Edits to a minibinder against a Gemmatimonadota PAS domain

The starting design is a 94-residue minibinder that lays its third and fourth helices, and the loop between them, against a PAS domain-containing protein from unclassified Gemmatimonadota.

Target sequence: MSIALAATGEHAIVDFERFFIYGVDLMCLAGTDARFIVVNPAFERSLGYTVAELTNRPFLDFIHPDDRDATVAEVGRLADGTPTLAFTNRYQRKDGRYVRLHWRAYPEPGTGLIYATARVDPA

Starting binder sequence: SARALSFEELRELIDRIRRESDPEVVAELFDEFSRRAQEEVARLASEDIQQFLDNALRSMRSLFERGDVDPEQLADALQMALAFVSYQVRRENS

Here is the predicted structure of the unmutated complex.
């Protein structure tokens, strides 16, 4: 039966992928090189950049300068295995305005991958 | 259709990467995935999506070469990237 659910085709597999694609929260995979690897469409809606723009530069480039040190420290905690339960930083939208993102993240054990979600707080 | 078949072949390569323990074989499978995925996206999607895919593949290759990800983690990242690409190809087709 479980294999039949996968075999009912793209809807079973795409339900996981559809959750990522159609999720209202920001969802991403990032690397220890401080770059987004994959972002879901909520990033484009919330920040106004294309996915190419978001993945083309380190994510610190999008963060308010005053929040960069705290963000680096939080990534360091993730790298040592401590999950992010309530972290907030400001991202500059393409239109120049800053929005506050509220992050949750779990480190993948023994890895350079960060799986993270965020919700946008109205400024 | 031919488009659906092409993405199924890409998913098969991801599954092979996930199961492989030899790093040299993983790298060969990743390079094959990259060539096929870039060819499909160049044919089917905008330059924006092509650039996204190039960025994602470069990052994943670097992480794997440095030992920062294992084959299962590499496969998971490729699966997420392919999901986004598949979504964009469907959205961009009229």
């Amino acid at each position: 039966m479980s294999i039949a659910l996968a075999a009912t085709g793209e809807h079973a597999i795409v339900d996981f992928e559809r959750f990522f694609i159609y999720g209202v929260d920001l969802m991403c995979l990032a690397g220890t090189d401080a770059r987004f690897i994959v972002v879901n469409p909520a990033f484009e809606r919330s920040l106004g950049y294309t996915v190419a723009e978001l993945t083309n530069r380190p994510f610190l480039d999008f963060i308010h300068p005053d929040d960069r040190d705290a963000t680096v420290a939080e990534v360091g905690r993730l790298a040592d295995g401590t999950p992010t339960l309530a972290f907030t930083n400001r991202y500059q939208r393409k239109d120049g305005r800053y929005v506050r993102l509220h992050w949750r993240a779990y480190p993948e054990p023994g890895t350079g991958l960060i799986y993270a979600t965020a919700r946008v707080d109205p400024a | 259709s031919a488009r659906a078949l092409s993405f199924e072949e890409l998913r098969e390569l991801i599954d092979r990467i996930r199961r492989e323990s030899d790093p040299e074989v993983v790298a060969e499978l990743f390079d094959e995935f990259s060539r096929r995925a870039q060819e499909e996206v160049a044919r089917l999607a905008s330059e924006d999506i092509q650039q996204f895919l190039d960025n994602a593949l470069r990052s994943m290759r670097s992480l794997f070469e440095r030992g920062d990800v294992d084959p299962e983690q590499l496969a998971d990242a490729l699966q997420m990237a392919l999901a986004f690409v598949s979504y964009q190809v469907r959205r961009e087709n009229s």

Binder residues F52, M60, M80 and F84 cover a largely hydrophobic target surface that includes F20, I21, L29, I37, V38 and V51. Binder D48 and N55 add hydrogen bonds around target T50, T55 and N56. However plausible, the structures and binding effects described here are computed, not measured. Each step edits the reference, meaning the best binder so far.

Step 1. The edit is Q to K at position 51 in helix 3, where glutamine rests on target A52. Given this edit, the variant is expected to fall short of the reference in binding. Lysine only grazes A52, suggesting that packing is lost with no partner gained for the new charge. The edit is dropped.

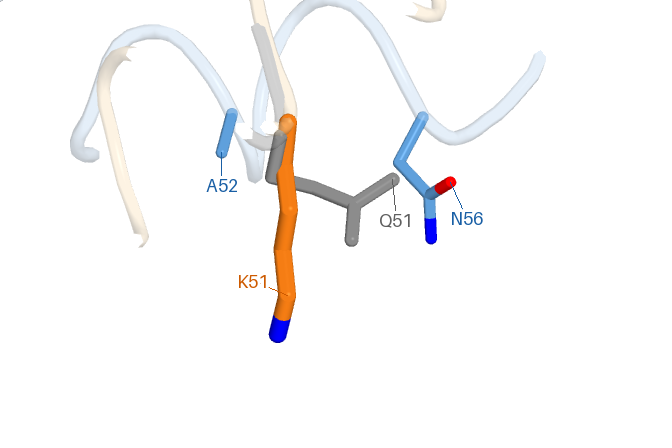
Q to K at position 51 near target A52 and N56, with the old side chain gray, the new one orange and target residues blue. Throughout, dashed lines are the polar contacts of just the one model drawn; the description keeps to bonds found in a majority of the models.

Step 2. R to S at position 11 accompanies S to A at position 59. The arginine forms a salt bridge with target E17, and the serine skims target R35 and I37. With the binder so modified, predicted affinity falls. Binder A59 settles on I37, but S11 has no lasting target contact, so the lost salt bridge may outweigh the added packing. The reference stands.

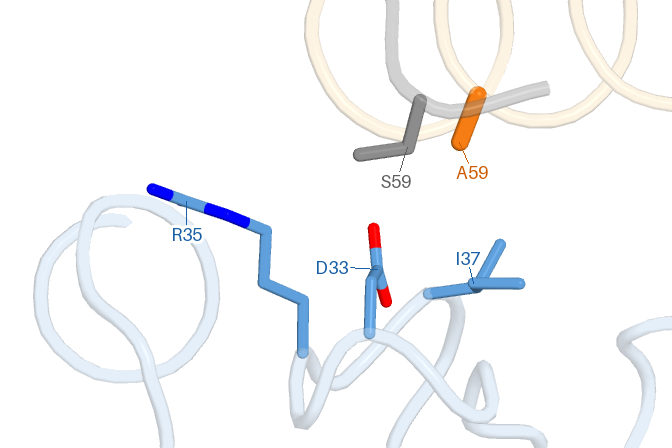
S to A at position 59, near target D33, R35 and I37.

Step 3. Y to F at position 87 in helix 4 alters a ring lying against target I21, Y22 and P41. Predicted binding is flat against the reference. Phenylalanine keeps I21 and P41, implying that the hydroxyl and the Y22 contact contribute little. Tyrosine stays.

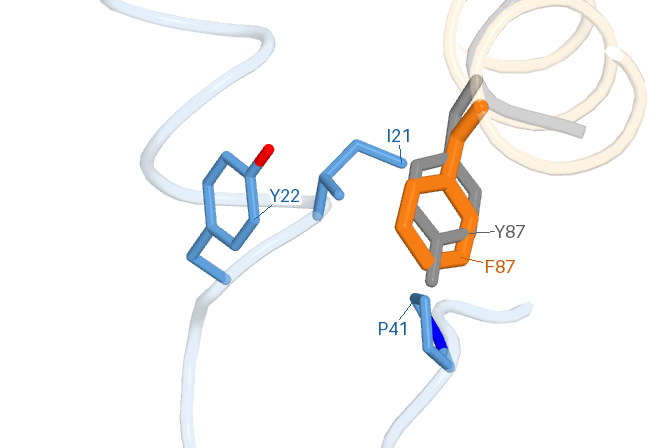
Y to F at position 87, with target I21, Y22 and P41.

Step 4. I to L at position 49 and A to I at position 56 replace helix 3 residues that lightly touch target V51 and I37, respectively. The change is predicted to hurt binding and is discarded. Binder L49 makes no stable target contact, while I56 presses on target I37 and V38, and binder F52 trades target V38 for A52. The added bulk may crowd the phenylalanine, although neither edit is tested alone.

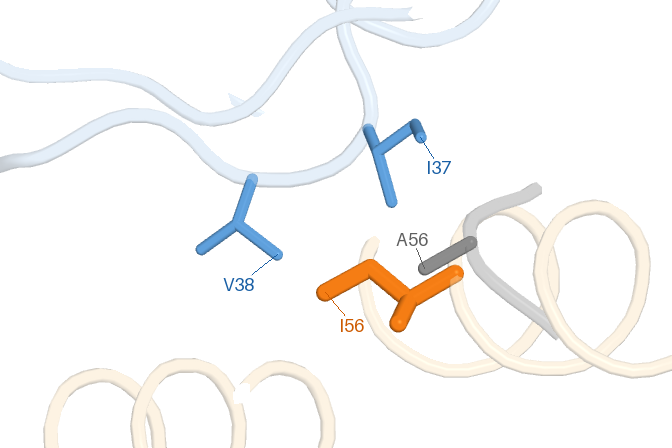
A to I at position 56, beside target I37 and V38.

Step 5. F to Y at position 84 adds a hydroxyl to a helix 4 ring that contacts target I21, P41 and V51. Given this edit, the variant is expected to bind about as well as the reference, which is retained. Tyrosine preserves those contacts and hydrogen-bonds to target E44, while binder N55 bonds to the backbone of target A52. These bonds may only repay the cost of removing water from the polar groups.

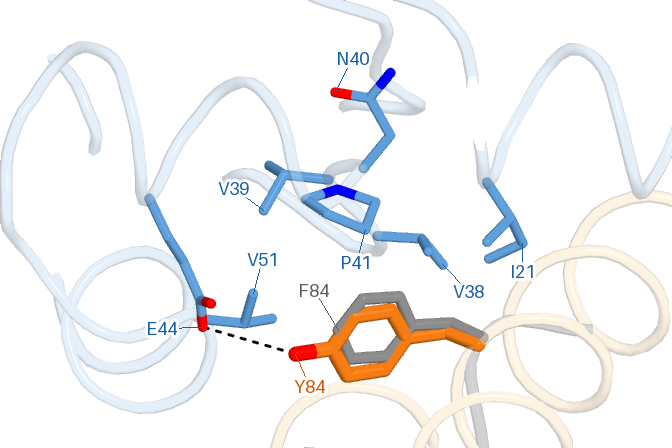
F to Y at position 84, among target I21, P41, E44 and V51.

Step 6. F to Q at position 52 is paired with A to Y at position 83. The phenylalanine covers target V38, V51 and T55, and the alanine meets target E17. Through these edits, modelled affinity falls. Binder Q52 contacts target V51 and A52, Y83 scarcely reaches E17, and binder R11 and D48 lose their links to target E17 and T50. Despite new packing by binder V69 and F84, lost hydrophobic cover and a shifted fit probably dominate. Neither edit is kept.

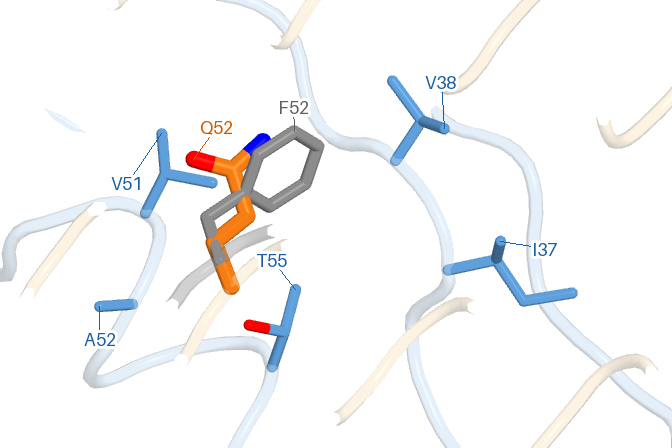
F to Q at position 52, facing target V38, V51, A52 and T55.

Step 7. S to A at position 59 returns, now with D to K at position 68 in the loop. The serine brushes target R35 and I37, and the aspartate shares a backbone hydrogen bond with target G112. Predicted binding is up, and both edits enter the reference. Binder A59 again sits on I37, while K68 lies along target T111 without the backbone bond. Better nonpolar contact, or removal of an acid from a loop facing the target's E108 region, may help, but the edits cannot be credited separately.

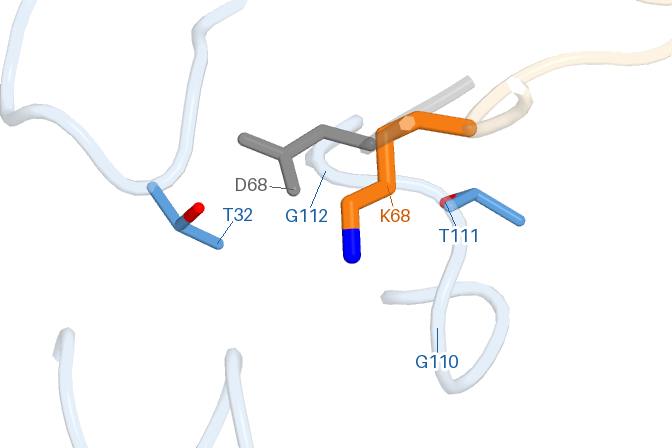
D to K at position 68, near target G110, T111 and G112.

Step 8. R to Q at position 91 replaces a helix 4 residue that is salt-bridged to target E44. The change is neutral for predicted binding. Glutamine has no persistent target contact, suggesting that the bridge is worth little, as is common for ion pairs exposed to water. Arginine remains.

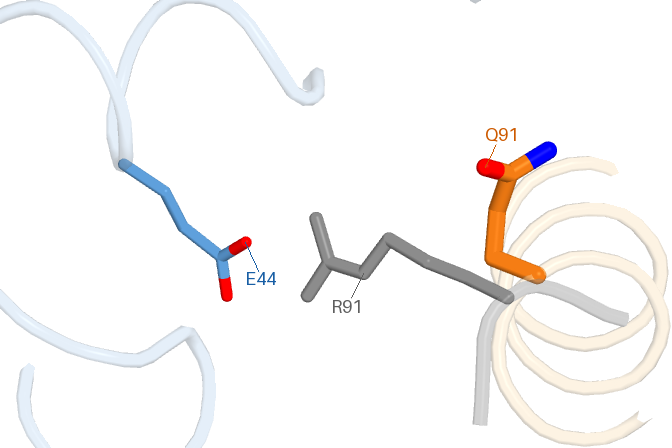
R to Q at position 91, with target E44.

Step 9. F to I at position 52 and Y to M at position 87 remove aromatic rings, the first from target V38, V51 and T55 and the second from target I21 and P41. Given these edits, binding is expected to fall far short of the reference, and both are rejected. The variant cannot be placed reliably on the target, so its contacts are unknown. One or both rings may supply a broad surface that the smaller side chains cannot match.

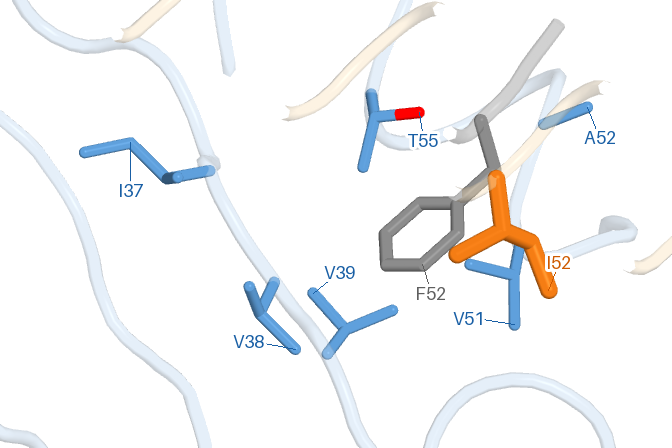
F to I at position 52, with target V38, V51 and T55.

Step 10. Q to F at position 73 replaces a helix 4 residue that hydrogen-bonds to target E108. With this modification, predicted affinity falls sharply. The ring contacts target L29, E108, L113 and Y115, but binder V69 loses L113 and binder M80 loses L29. It appears to displace its neighbours while also giving up the hydrogen bond. Glutamine is retained.

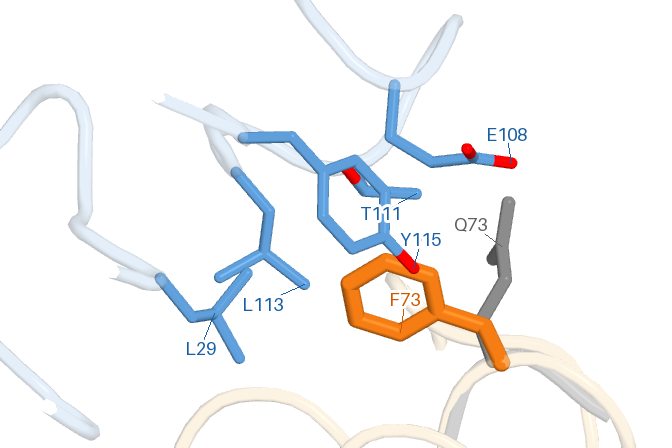
Q to F at position 73, among target L29, E108, L113 and Y115.

Step 11. D to P at position 76 changes a helix 4 residue in marginal contact with target Y115. Computed binding is up, and the variant becomes the reference. Proline is just as marginal to Y115, but binder M80 now packs against that ring. The benefit may be indirect, arising from removal of a charge or an adjustment of the helix.

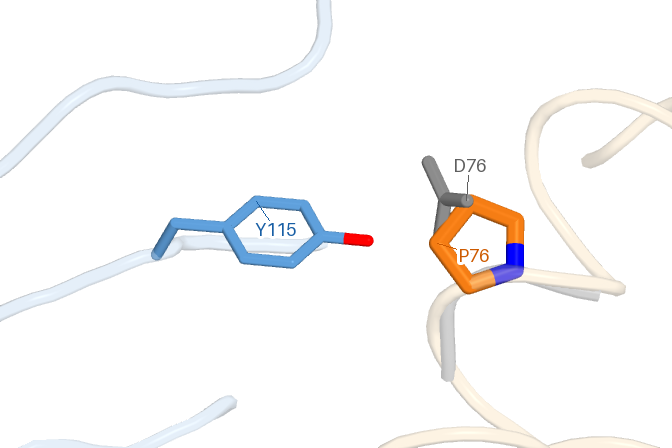
D to P at position 76, beside target Y115.

Step 12. A to K at position 56 comes with L to S at position 63, both in helix 3. The alanine grazes target I37, and the leucine leans on target L113. The change is predicted to hurt binding severely, leaving the reference in place. No dependable bound arrangement emerges. A long charged side chain facing hydrophobic residues, the loss of leucine packing, or both could be responsible.

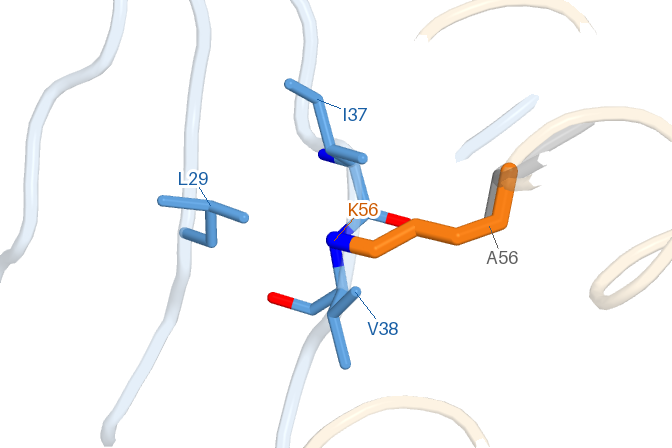
A to K at position 56, with the variant laid onto the earlier design's pose near target L29, I37 and V38.

Step 13. K to Y at position 68 joins F to Y at position 84. The lysine contacts target T111, and the phenylalanine contacts target I21, N40, P41 and V51. Given this pair, the variant is expected to bind less well than the reference and is set aside. Binder Y68 keeps T111, while Y84 exchanges I21 for target V39 and lacks the E44 bond seen in step 5. Since Y84 alone is neutral in that step, losing the lysine may be the cost, though the background differs.

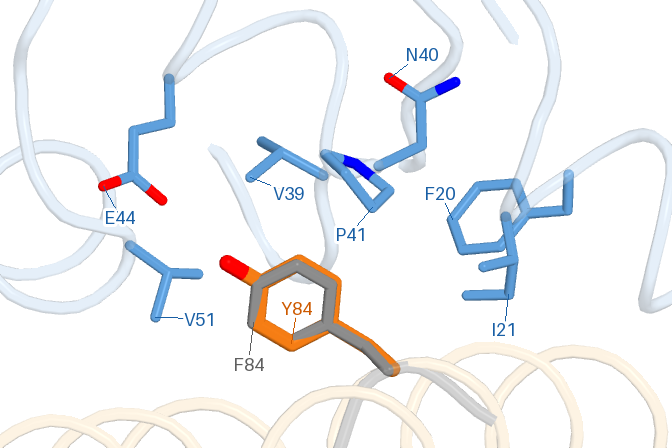
F to Y at position 84, near target I21, V39, N40, P41 and V51.

Step 14. E to S at position 12 alters a helix 1 residue with no regular target contact. Predicted affinity holds steady through this edit. Serine is equally uninvolved, consistent with a position outside the interface. The edit is not carried forward.

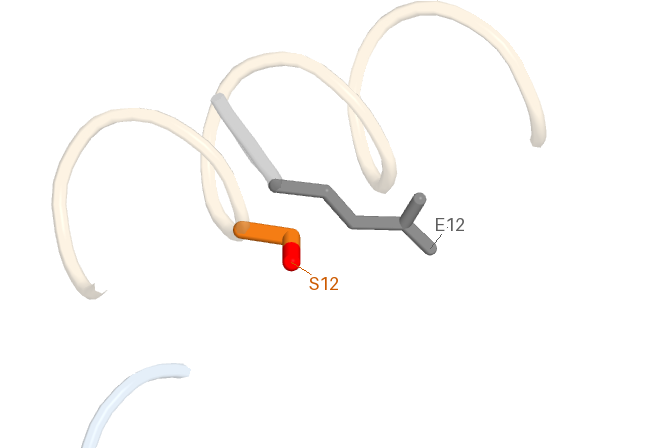
E to S at position 12, with no target residue close enough to draw.

Step 15. F to Q at position 84 puts an amide in place of the ring against target I21, N40, P41 and V51. Predicted binding is up by a large margin, making this the reference. Glutamine keeps P41 and V51 and hydrogen-bonds to the backbone of target V39. Binder Q88 gains a bond to target E44 and binder F52 reaches target A52, although binder M80 leaves target Y115. The likely advantage is a slimmer side chain that satisfies a backbone group to which neither phenylalanine nor tyrosine bonds.

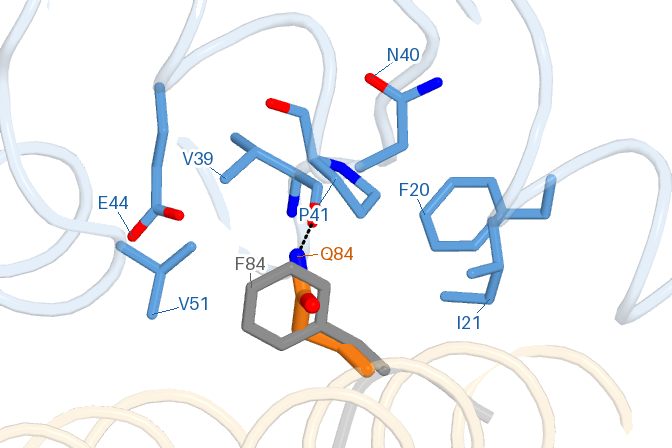
F to Q at position 84, among target V39, P41, E44 and V51.

Step 16. A to L at position 81 enlarges a helix 4 residue that just reaches target V38. The change is predicted to be neutral for binding and is not adopted. Leucine packs against V38, and binder A56 and M80 pick up target I37 and Y115, respectively. The contacts do not explain why this brings no gain.

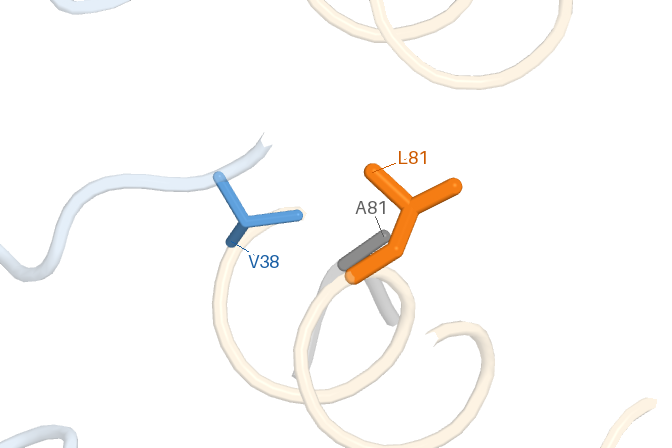
A to L at position 81, next to target V38.

Step 17. A to R at position 83 replaces a small helix 4 residue seated on target E17 and I21. Given this edit, binding is expected to fall short of the reference. Arginine keeps those contacts but approaches target R18, and binder Q84 loses target V51. Charge repulsion may contribute, and excess bulk would also fit the tyrosine result in step 6. Alanine stays.

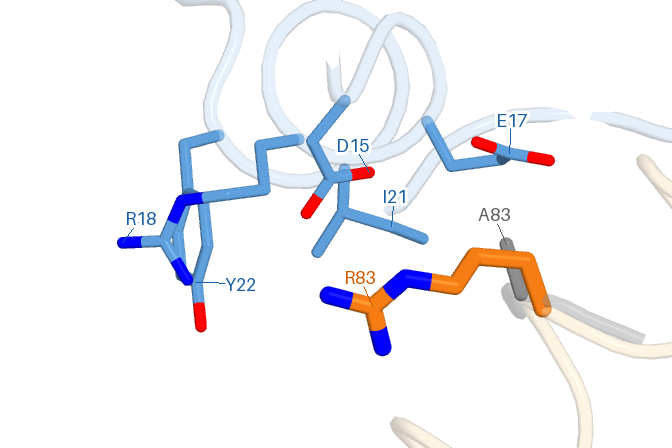
A to R at position 83, near target E17, R18 and I21.

Step 18. M to L at position 60 in helix 3 is combined with V to I at position 69 in the loop. The methionine contacts target I37, and the valine contacts target T111 and L113. Through these edits, predicted affinity rises, and both are kept. The new residues retain the same partners, while binder Q73 gives up its hydrogen bond to target E108 and packs against T111 and L113. A closer hydrophobic fit is plausible, though each edit's share is unresolved.

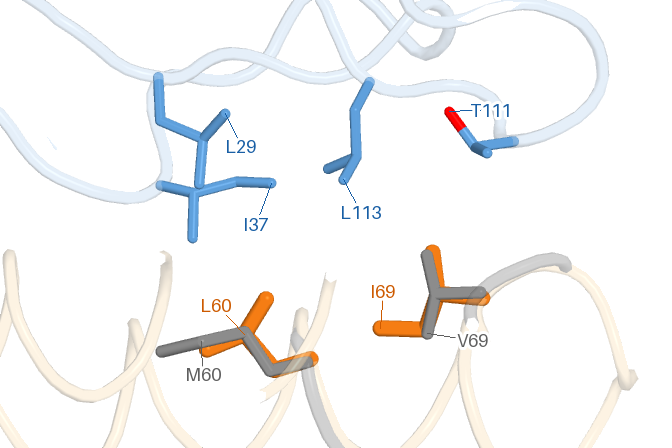
V to I at position 69 and M to L at position 60, with target L29, I37, T111 and L113.

The best design overall is that of step 18, which is predicted to bind far better than the start. It carries the new residues A59, L60, K68, I69, P76 and Q84, and its interface is modelled with confidence.

Final binder sequence: SARALSFEELRELIDRIRRESDPEVVAELFDEFSRRAQEEVARLASEDIQQFLDNALRALRSLFERGKIDPEQLAPALQMALAQVSYQVRRENS

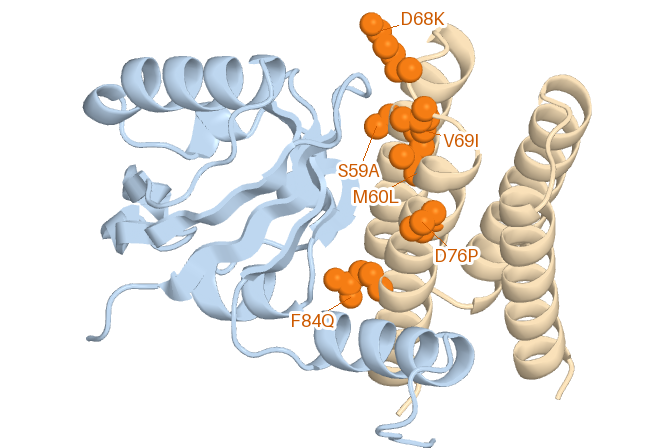
The whole final complex, with the target pale blue, the binder pale orange and side chains that differ from the start as orange spheres.

Against this target, the predictions favor a closely fitted hydrophobic face with well-placed polar groups. They support aromatic residues at binder position 52, over target V38 and V51, and position 87, over target I21 and P41, although these rings are removed only in paired edits. Binder A59 and L60 cover target I37, binder L63 and I69 cover target L113, and binder M80 meets target F16, F20 and L29. The clearest gain comes from glutamine at position 84, bonded to the backbone of target V39. Glutamine at binder positions 51 and 73, proline at 76 and, together with A59, lysine at 68 are also favored.

The predictions disfavor an aromatic ring at binder position 73, positive charge near target R18 and, partly on the evidence of paired edits, large side chains in place of alanine at binder positions 56 and 83. Extra contacts alone do not ensure better predicted binding, especially when they cost neighbouring residues their packing.